The target was a NUDIX domain-containing protein from Planococcaceae.

Target sequence: MVKKRGEVWLGAGAIVVNERGELLVVEKEYGGLKGLWSFPAGFVDKGETVDEAAIREVKEETGIDCRIEGVCGVRTGVLANDVSDNLVLFFATPLAEGPLERAIGEIRRVAWLTPEELLRSAKSAAIVVEFCQEMRRASFAEVETFHPGKQFGYQSYKLFKA

Starting minibinder sequence: PARSPEELLEIDDADELAEAILDWFEEAGGADEDRLAYYRRQLRAGELDPVELDFFLSFLFKPARRQGGEDSRRLIEAVMRLRDRFEAR

Co-folded model of the target and the binder:
Amino acid sequence: MVKKRGEVWLGAGAIVVNERGELLVVEKEYGGLKGLWSFPAGFVDKGETVDEAAIREVKEETGIDCRIEGVCGVRTGVLANDVSDNLVLFFATPLAEGPLERAIGEIRRVAWLTPEELLRSAKSAAIVVEFCQEMRRASFAEVETFHPGKQFGYQSYKLFKA
Amino acid sequence: PARSPEELLEIDDADELAEAILDWFEEAGGADEDRLAYYRRQLRAGELDPVELDFFLSFLFKPARRQGGEDSRRLIEAVMRLRDRFEAR
């Protein structure tokens, strides 16, 4: 019997902040976030670390290349069907602010909006509102040149800490 | 044998369309084999609840987009039609 995928889930996303303090947000075409401003995010794929997944999802959903600054939050919950649903969020800086290129079929709109604009909007997702109410840029940065030892067999390894 | 991306656009039934898209990726590659098997099982058991449906659609959109060219365009259209039909249920 093949095990159900949905027992423990891992996603990654980014709060991309430009020099003007605007946040990169997407409006979803479907799902529980349909019609709401949310941060670009998606599942971690085989073969990548969570920070790599965040960068990839930002690029795929918005067209923006970004650099990770560090982990800024973890959203974790248990759904009614006992699925453990986990999301690692990063603060990130854009390498360039455009052109914006939405993921057709998944994303209705992509925008740079200020925290104030997002707080005034009736369409901001709860997690977006939570971050915008008190914008702190503190994050747990990657420890440079860290490796736990070859005996563990990691192809790629990163540590983010305070 | 998988139907072509062009043939996918002629399928009316949502479950049949979902199966055909899974068949395409199974033959063409580019999608995670364990996830393909998982979603095929969930689909056949009638166990794609609203939460799992969101993740299933995301699982289909992303490799469809990565195909490139005309195949990508047609696969994305097929997934959009699947999305719309599931939302109408």
């Amino acid at each position: 019997m093949v095990k159900k995928r949905g027992e423990v889930w891992l996603g990654a996303g980014a709060i991309v902040v430009n020099e003007r303090g605007e946040l990169l947000v997407v409006e979803k075409e479907y799902g529980g976030l349909k019609g709401l401003w949310s941060f670009p995010a998606g599942f971690v794929d085989k073969g990548e670390t969570v920070d790599e997944a965040a960068i990839r999802e930002v690029k795929e959903e918005t067209g923006i290349d970004c650099r990770i600054e560090g982990v800024c939050g973890v959203r974790t919950g248990v759904l009614a069907n006992d699925v453990s649903d986990n999301l690692v969020l990063f603060f990130a800086t854009p390498l360039a602010e455009g052109p914006l290129e939405r993921a057709i079929g998944e994303i209705r709109r992509v925008a740079w909006l200020t925290p104030e604009e997002l707080l005034r909007s009736a369409k901001s997702a709860a997690i977006v509102v939570e971050f915008c109410q008190e914008m702190r840029r503190a994050s747990f940065a990657e420890v440079e040149t860290f490796h736990p030892g070859k005996q563990f067999g990691y192809q790629s390894y990163k540590l983010f800490k305070a | 044998p998988a139907r072509s991306p062009e043939e996918l656009l002629e399928i009316d039934d949502a479950d049949e369309l979902a199966e055909a898209i899974l068949d395409w990726f199974e033959e063409a590659g580019g999608a995670d084999e364990d996830r393909l098997a998982y979603y095929r099982r969930q689909l056949r058991a009638g166990e794609l609840d609203p939460v799992e449906l969101d993740f299933f659609l995301s699982f289909l959109f992303k490799p469809a987009r990565r195909q490139g060219g005309e195949d990508s365009r047609r696969l994305i259209e097929a997934v959009m039609r699947l999305r719309d039909r599931f939302e109408a249920r």

All structures were computer models, and every effect on binding was predicted from them rather than measured.

## Variant 1: E52M, D54S, S58T

With E52M, D54S and S58T introduced into helix 4, the predicted verdict for binding was improvement. E52 had only grazed target W9, whereas methionine packed against it, plausibly a better partner for an indole ring. S54 gave up the aspartate's contacts with target G31 and G32 and rested on target Y30. Position 58 remained hydrogen-bonded to that tyrosine, while binder R35 lost its packing against target F43. No substitution could be credited alone, and all three entered the running best.

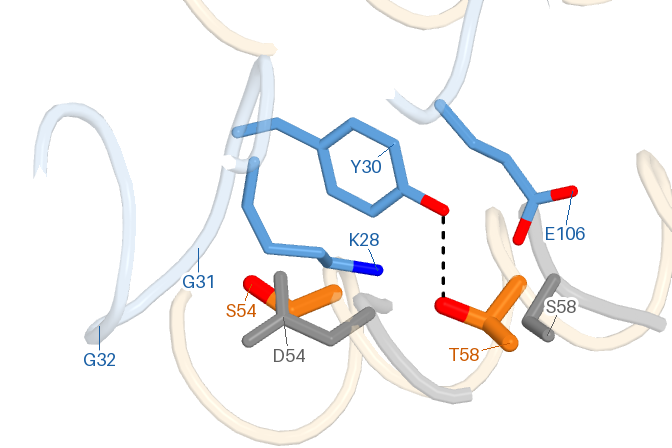
D54S and S58T near target K28, Y30, G31 and G32, with old side chains in gray, new ones in orange and target residues in blue. Only one of the repeated predictions is pictured each time, with dashes for its possible hydrogen bonds; only those that persist from model to model count as bonds in the text.

## Variant 2: Y38H, Y39N, R65I

Checked in silico, Y38H, Y39N and R65I looked like a major downgrade and were dropped. In helix 3, H38 gained a hydrogen bond to target E7 and packing on W9, while N39 made no lasting contact. In helix 4, R65 had packed against target A103, hydrogen-bonded to the I104 backbone and formed a salt bridge with E106. Isoleucine merely brushed those residues. Losing the arginine's polar interactions seemed the likeliest cost, although the substitutions were not separated.

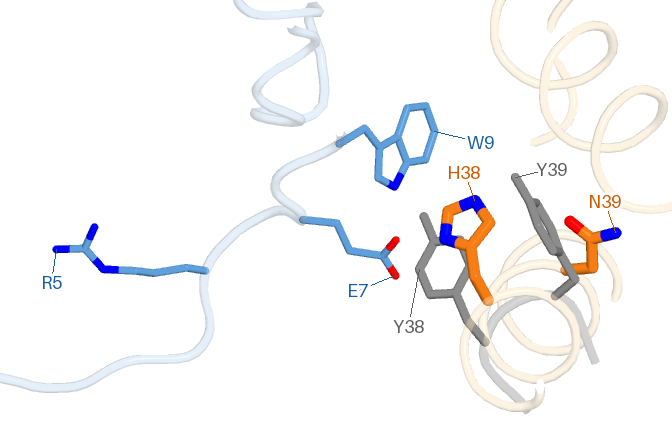
Y38H and Y39N beside target R5, E7 and W9.

## Variant 3: R35Y, E47Q, D49Q

In terms of predicted binding, R35Y, E47Q and D49Q made the binder far inferior to the running best. Tyrosine at position 35 in helix 3 lay against target W9, as arginine had, and loop positions 47 and 49 had no stable target contact before or after. Binder D32 lost its salt bridge to target K46, while binder K62 gained packing on target E57. Each substitution removed a charge, but the contacts did not explain so large a drop.

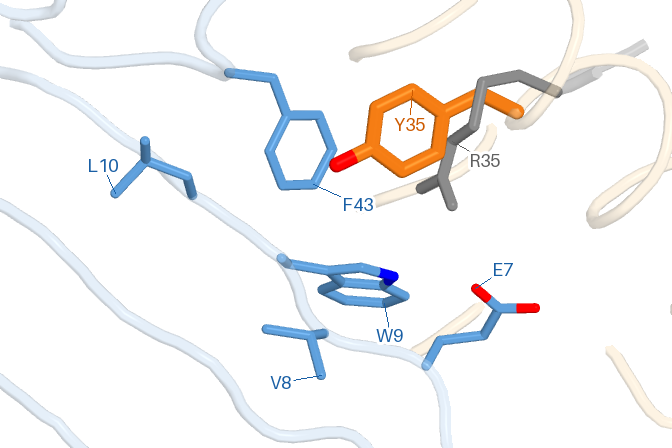
R35Y with target E7, V8, W9, L10 and F43.

## Variant 4: F55I

F55I was worth a look, because it impaired modelled binding. Both side chains reached from helix 4 to target W9 and F43, and binder K62 even gained a salt bridge to target E60, so no lost partner accounted for the result. One possibility was that isoleucine, which branches close to the backbone, fitted poorly between the helix and these aromatic rings. The running best kept F55.

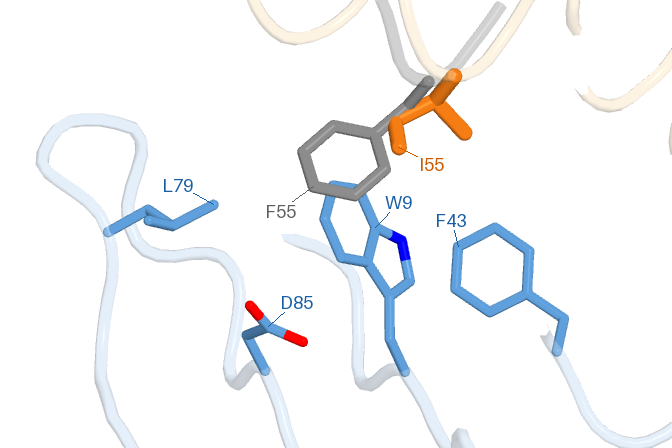
F55I facing target W9, F43, L79 and D85.

## Variant 5: R65F

I called R65F a heavy loser for predicted binding. Arginine had engaged the target loop at A103, I104 and E106, but the phenylalanine variant could not be placed reliably, leaving no new contacts to interpret. A phenyl ring offers neither a positive charge nor a hydrogen-bond donor, which probably mattered at this polar site. As a lone substitution, it supported the suspicion that replacing R65 had hurt variant 2.

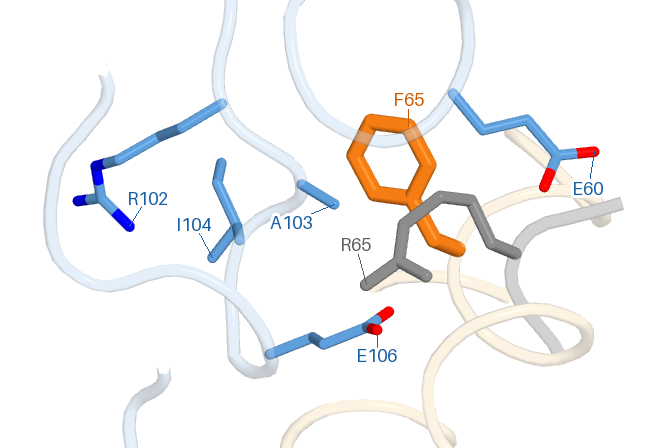
R65F near target E60, A103, I104 and E106.

## Variant 6: Y39F

Once Y39F was introduced, the computed verdict was improved binding, and the variant became the running best. Removing the hydroxyl changed little at this helix 3 position, where either ring made only glancing contact with target W9. One turn away, however, binder R35 gained packing on target F43 and a hydrogen bond to the V44 backbone. The benefit may therefore have been indirect, arising from how helix 3 settled against the target.

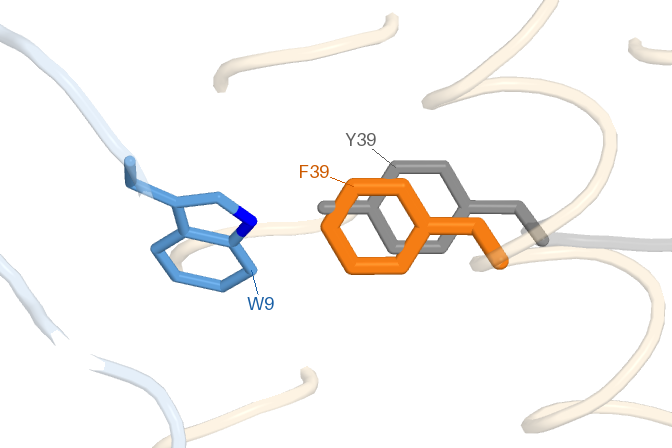
Y39F next to target W9.

## Variant 7: D12R

In silico, D12R looked like a wash. Position 12 lay in a binder loop, and neither aspartate nor arginine held a contact with the target. Reversing a charge away from the interface apparently mattered little, and the substitution was not carried forward.

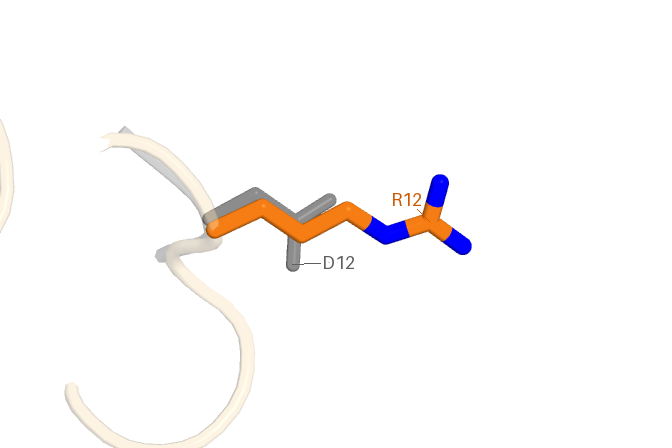
D12R, with no target residue near enough to be drawn.

## Variant 8: F55A

For binding the target, F55A was predicted to leave the binder on par with the running best. Alanine still contacted target W9 and F43, and binder V51 came to pack on that tryptophan while binder Y38 ceased to. This rearrangement may have offset the missing ring. Since alanine was tolerated where isoleucine was not, shape or helix preference seemed more important here than hydrophobic bulk. F55 was retained.

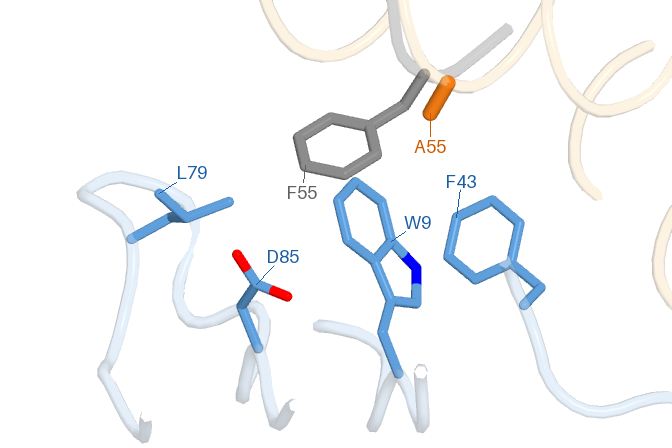
F55A opposite target W9, F43, L79 and D85.

## Variant 9: R35K, F86Y

The pair R35K and F86Y merited a look, because it improved predicted binding. R35 had packed on target F43 and hydrogen-bonded to the V44 backbone. Lysine instead lay against both target W9 and F43, aromatic surfaces that can suit a flexible chain with a positive tip. The salt bridge from binder D32 to target K46 was lost. Position 86 in helix 5 had no persistent target contact with either ring, making K35 the likelier but unproven contributor. Both substitutions joined the running best.

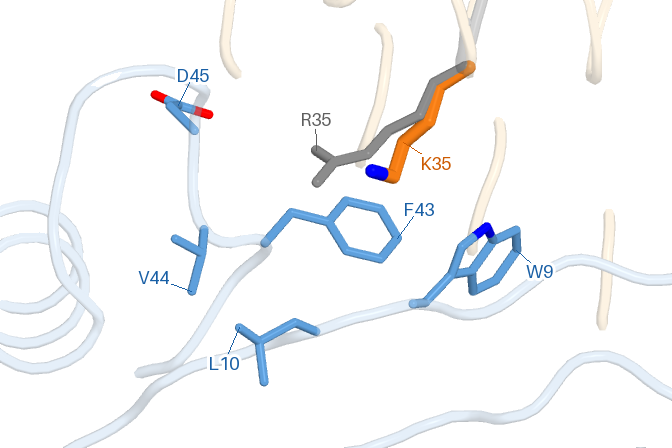
R35K among target W9, F43, V44 and D45.

## Variant 10: D34R, R66K

I rated D34R with R66K a loser for modelled binding. In helix 3, D34 had formed a salt bridge with target K46. Arginine paired with target E7 instead, but also approached the positive target R5. In helix 4, R66 had bridged target D45 and E60, whereas lysine kept only D45 and remained near the like charge of target R56. Either the new repulsion or lysine's shorter reach could have been responsible, and neither substitution was kept.

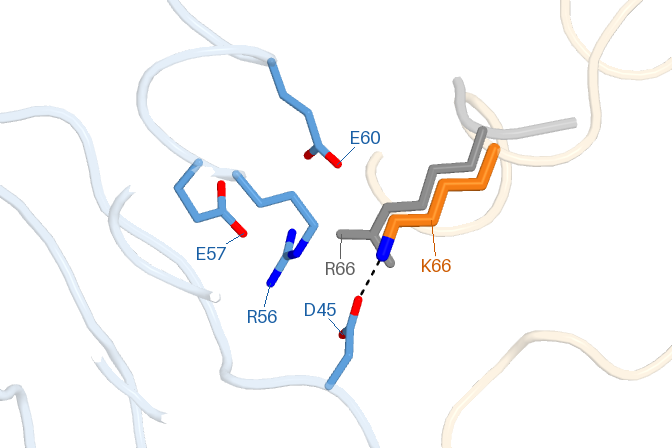
R66K near target D45, R56, E57 and E60.

## Variant 11: Y38D, F55K

When Y38D and F55K were introduced, the predicted verdict was severe impairment. Y38 had packed against target E7 and W9 and hydrogen-bonded to N81. Aspartate lost those contacts and put a negative charge beside target E7. K55 still touched target W9 and F43 but no longer L79 or D85. Binder D34 also lost its salt bridge, and binder T58 its backbone hydrogen bond to target Y30. Charge repulsion and a partly buried lysine were both plausible causes.

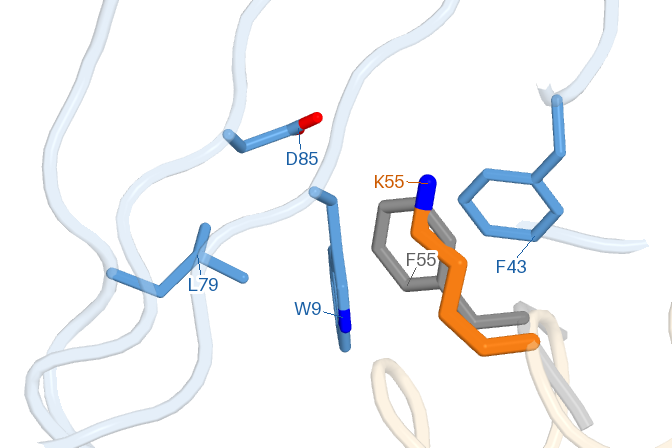
F55K against target W9, F43, L79 and D85.

## Variant 12: K62Y

Checked computationally, K62Y looked like a steep downgrade. From helix 4, K62 had reached into an acidic cluster, forming salt bridges with target E57, E61 and E106. Tyrosine lay instead against target D45, R56 and E60, hydrogen-bonding to the aspartate, and binder R65 lost its bond to the target I104 backbone. The new contacts apparently could not replace a positive charge among closely spaced carboxylates, so K62 stayed.

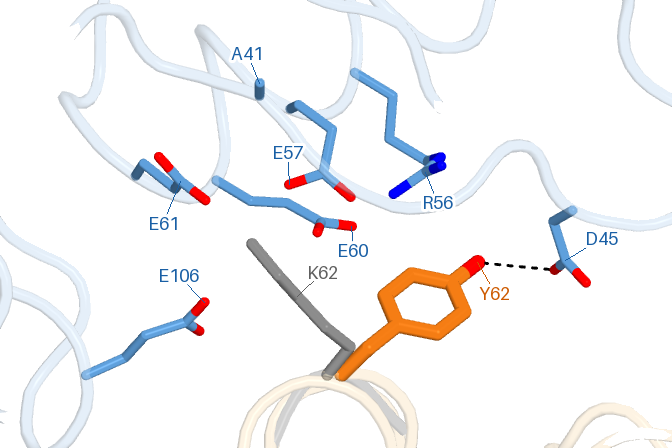
K62Y amid target D45, R56, E57, E60, E61 and E106.

## Variant 13: K35R, T58D

In terms of expected binding, K35R and T58D left the binder level with the running best. The restored arginine contacted target F43 but not W9. D58 still hydrogen-bonded to target Y30, packed against it and gained a salt bridge with K28, but it lost the backbone hydrogen bond and sat near the negative target E106. Gains and losses may have cancelled, within position 58 or between the two substitutions. Neither was adopted.

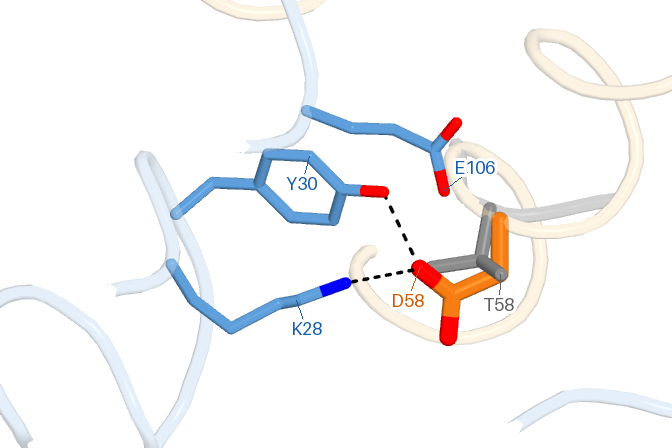
T58D with target K28, Y30 and E106.

## Variant 14: K35I

K35I deserved a look, because it greatly impaired predicted binding. Isoleucine met target W9 and F43 just as lysine had, but its neighbours changed partners. Binder D34 exchanged its salt bridge to target K46 for packing on R5, binder Y38 picked up target G6 and V83, and binder F55 lost target F43 and D85. A branched, uncharged residue seemed to seat helix 3 differently, at the expense of the surrounding interface.

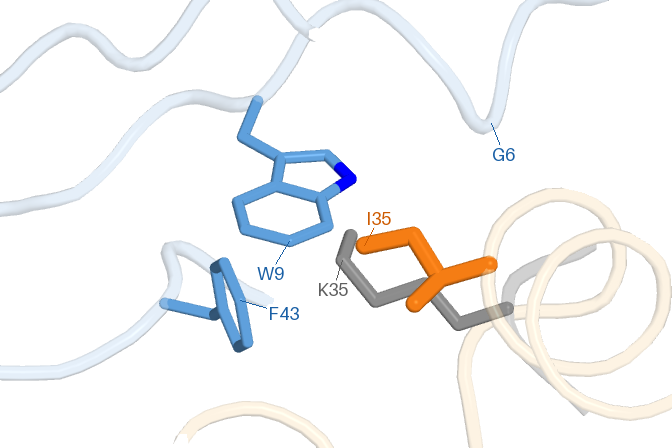
K35I beside target G6, W9 and F43.

## Variant 15: R65K, E87R

I judged R65K with E87R a loser for computed binding by a wide margin. K65 preserved the packing on target A103 and the salt bridge to E106, but not the hydrogen bond to the I104 backbone. In helix 5, R87 gained a hydrogen bond to the target E29 backbone while replacing a salt bridge to target K34 with a like-charge pairing. Charge alone may have been insufficient at position 65, though the reversal at 87 could equally have caused the loss.

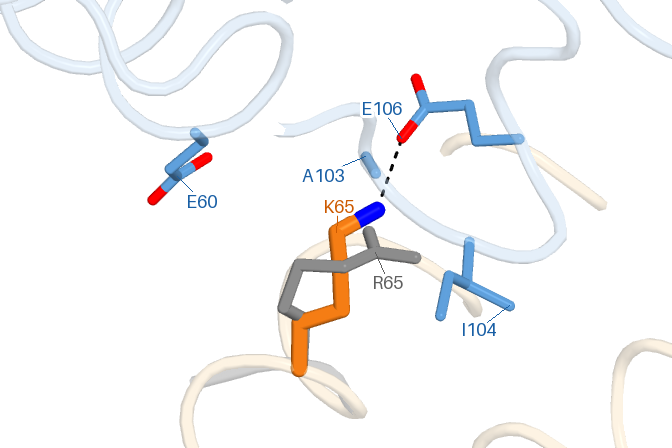
R65K alongside target E60, A103, I104 and E106.

## Variant 16: R83S, E87V

With R83S and E87V placed in helix 5, the modelled verdict for binding was impairment. R83 had lain against target Y30 and hydrogen-bonded to the G105 backbone, whereas serine scarcely reached the tyrosine. V87 lost the salt bridge to target K34 and found no other partner, and binder D34 parted from target K46. Helix 5 probably needed long polar side chains to reach these target loops, although the individual costs were unresolved.

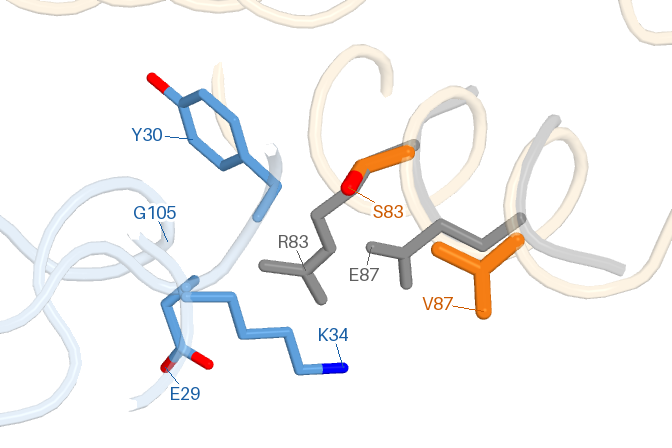
R83S and E87V near target E29, Y30, K34 and G105.

## Variant 17: K35R, S54D, F55L

Assessed in silico, K35R, S54D and F55L looked like a downgrade. The two reversions recovered earlier interactions: R35 hydrogen-bonded to the target V44 backbone but left W9, and D54 packed on target G31 and bonded to the G32 backbone. Leucine retained only target W9, losing F43, L79 and D85. Thinner packing over the aromatic patch may have outweighed the regained bonds, but the tolerance of F55A cautioned against blaming leucine alone.

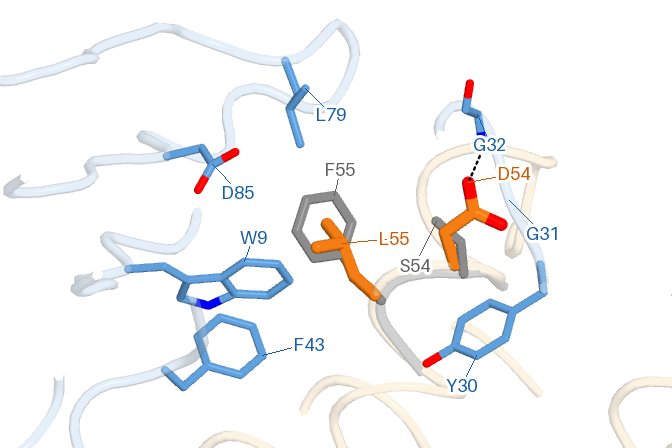
F55L and S54D with target W9, Y30, G31, G32 and F43.

## The overall best design

Variant 9 was the overall best, carrying R35K, Y39F, E52M, D54S, S58T and F86Y. It was predicted to bind far better than the starting design, and its interface was modelled with confidence.

Final sequence: PARSPEELLEIDDADELAEAILDWFEEAGGADEDKLAYFRRQLRAGELDPVMLSFFLTFLFKPARRQGGEDSRRLIEAVMRLRDRYEAR

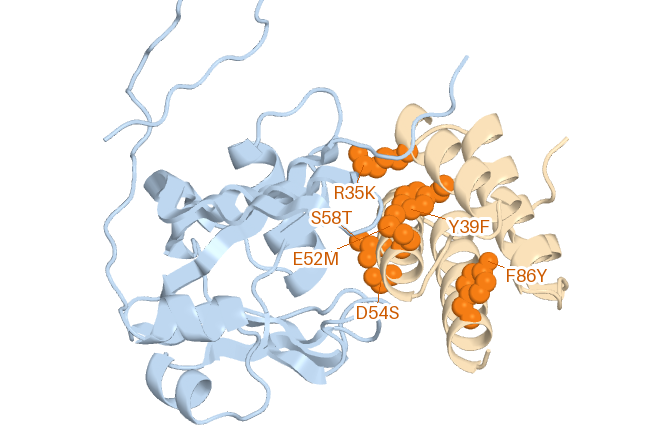
The whole final complex, with the target in pale blue, the binder in pale orange and side chains that differ from the start as orange spheres.

## What the predictions favored

The predictions favored positive side chains on helix 4 facing the target's acidic residues. Binder K62 paired with target E57, E61 and E106, and binder R65 held target E106 and the I104 backbone. An aromatic replacement at either position was very costly. Binder R66, bridging target D45 and E60, also seemed worth keeping, though it was never changed alone.

Around target W9 and F43, the preferred binder combined K35, Y38, F39, M52 and F55. Position 35 did best with a long, flexible, positive residue, and position 39 with phenylalanine rather than tyrosine. Position 55 tolerated alanine, but isoleucine was disfavored at both 35 and 55 despite contacting both target rings.

Target Y30 was surrounded by binder L57, F61 and R83, with T58 supplying hydrogen bonds, while the acidic binder residues D34 and E87 paired with target K46 and K34, respectively. Variants with several substitutions suggested avoiding charge reversals at those two acids, short side chains at 83 and 87, and an acid at 38 beside target E7.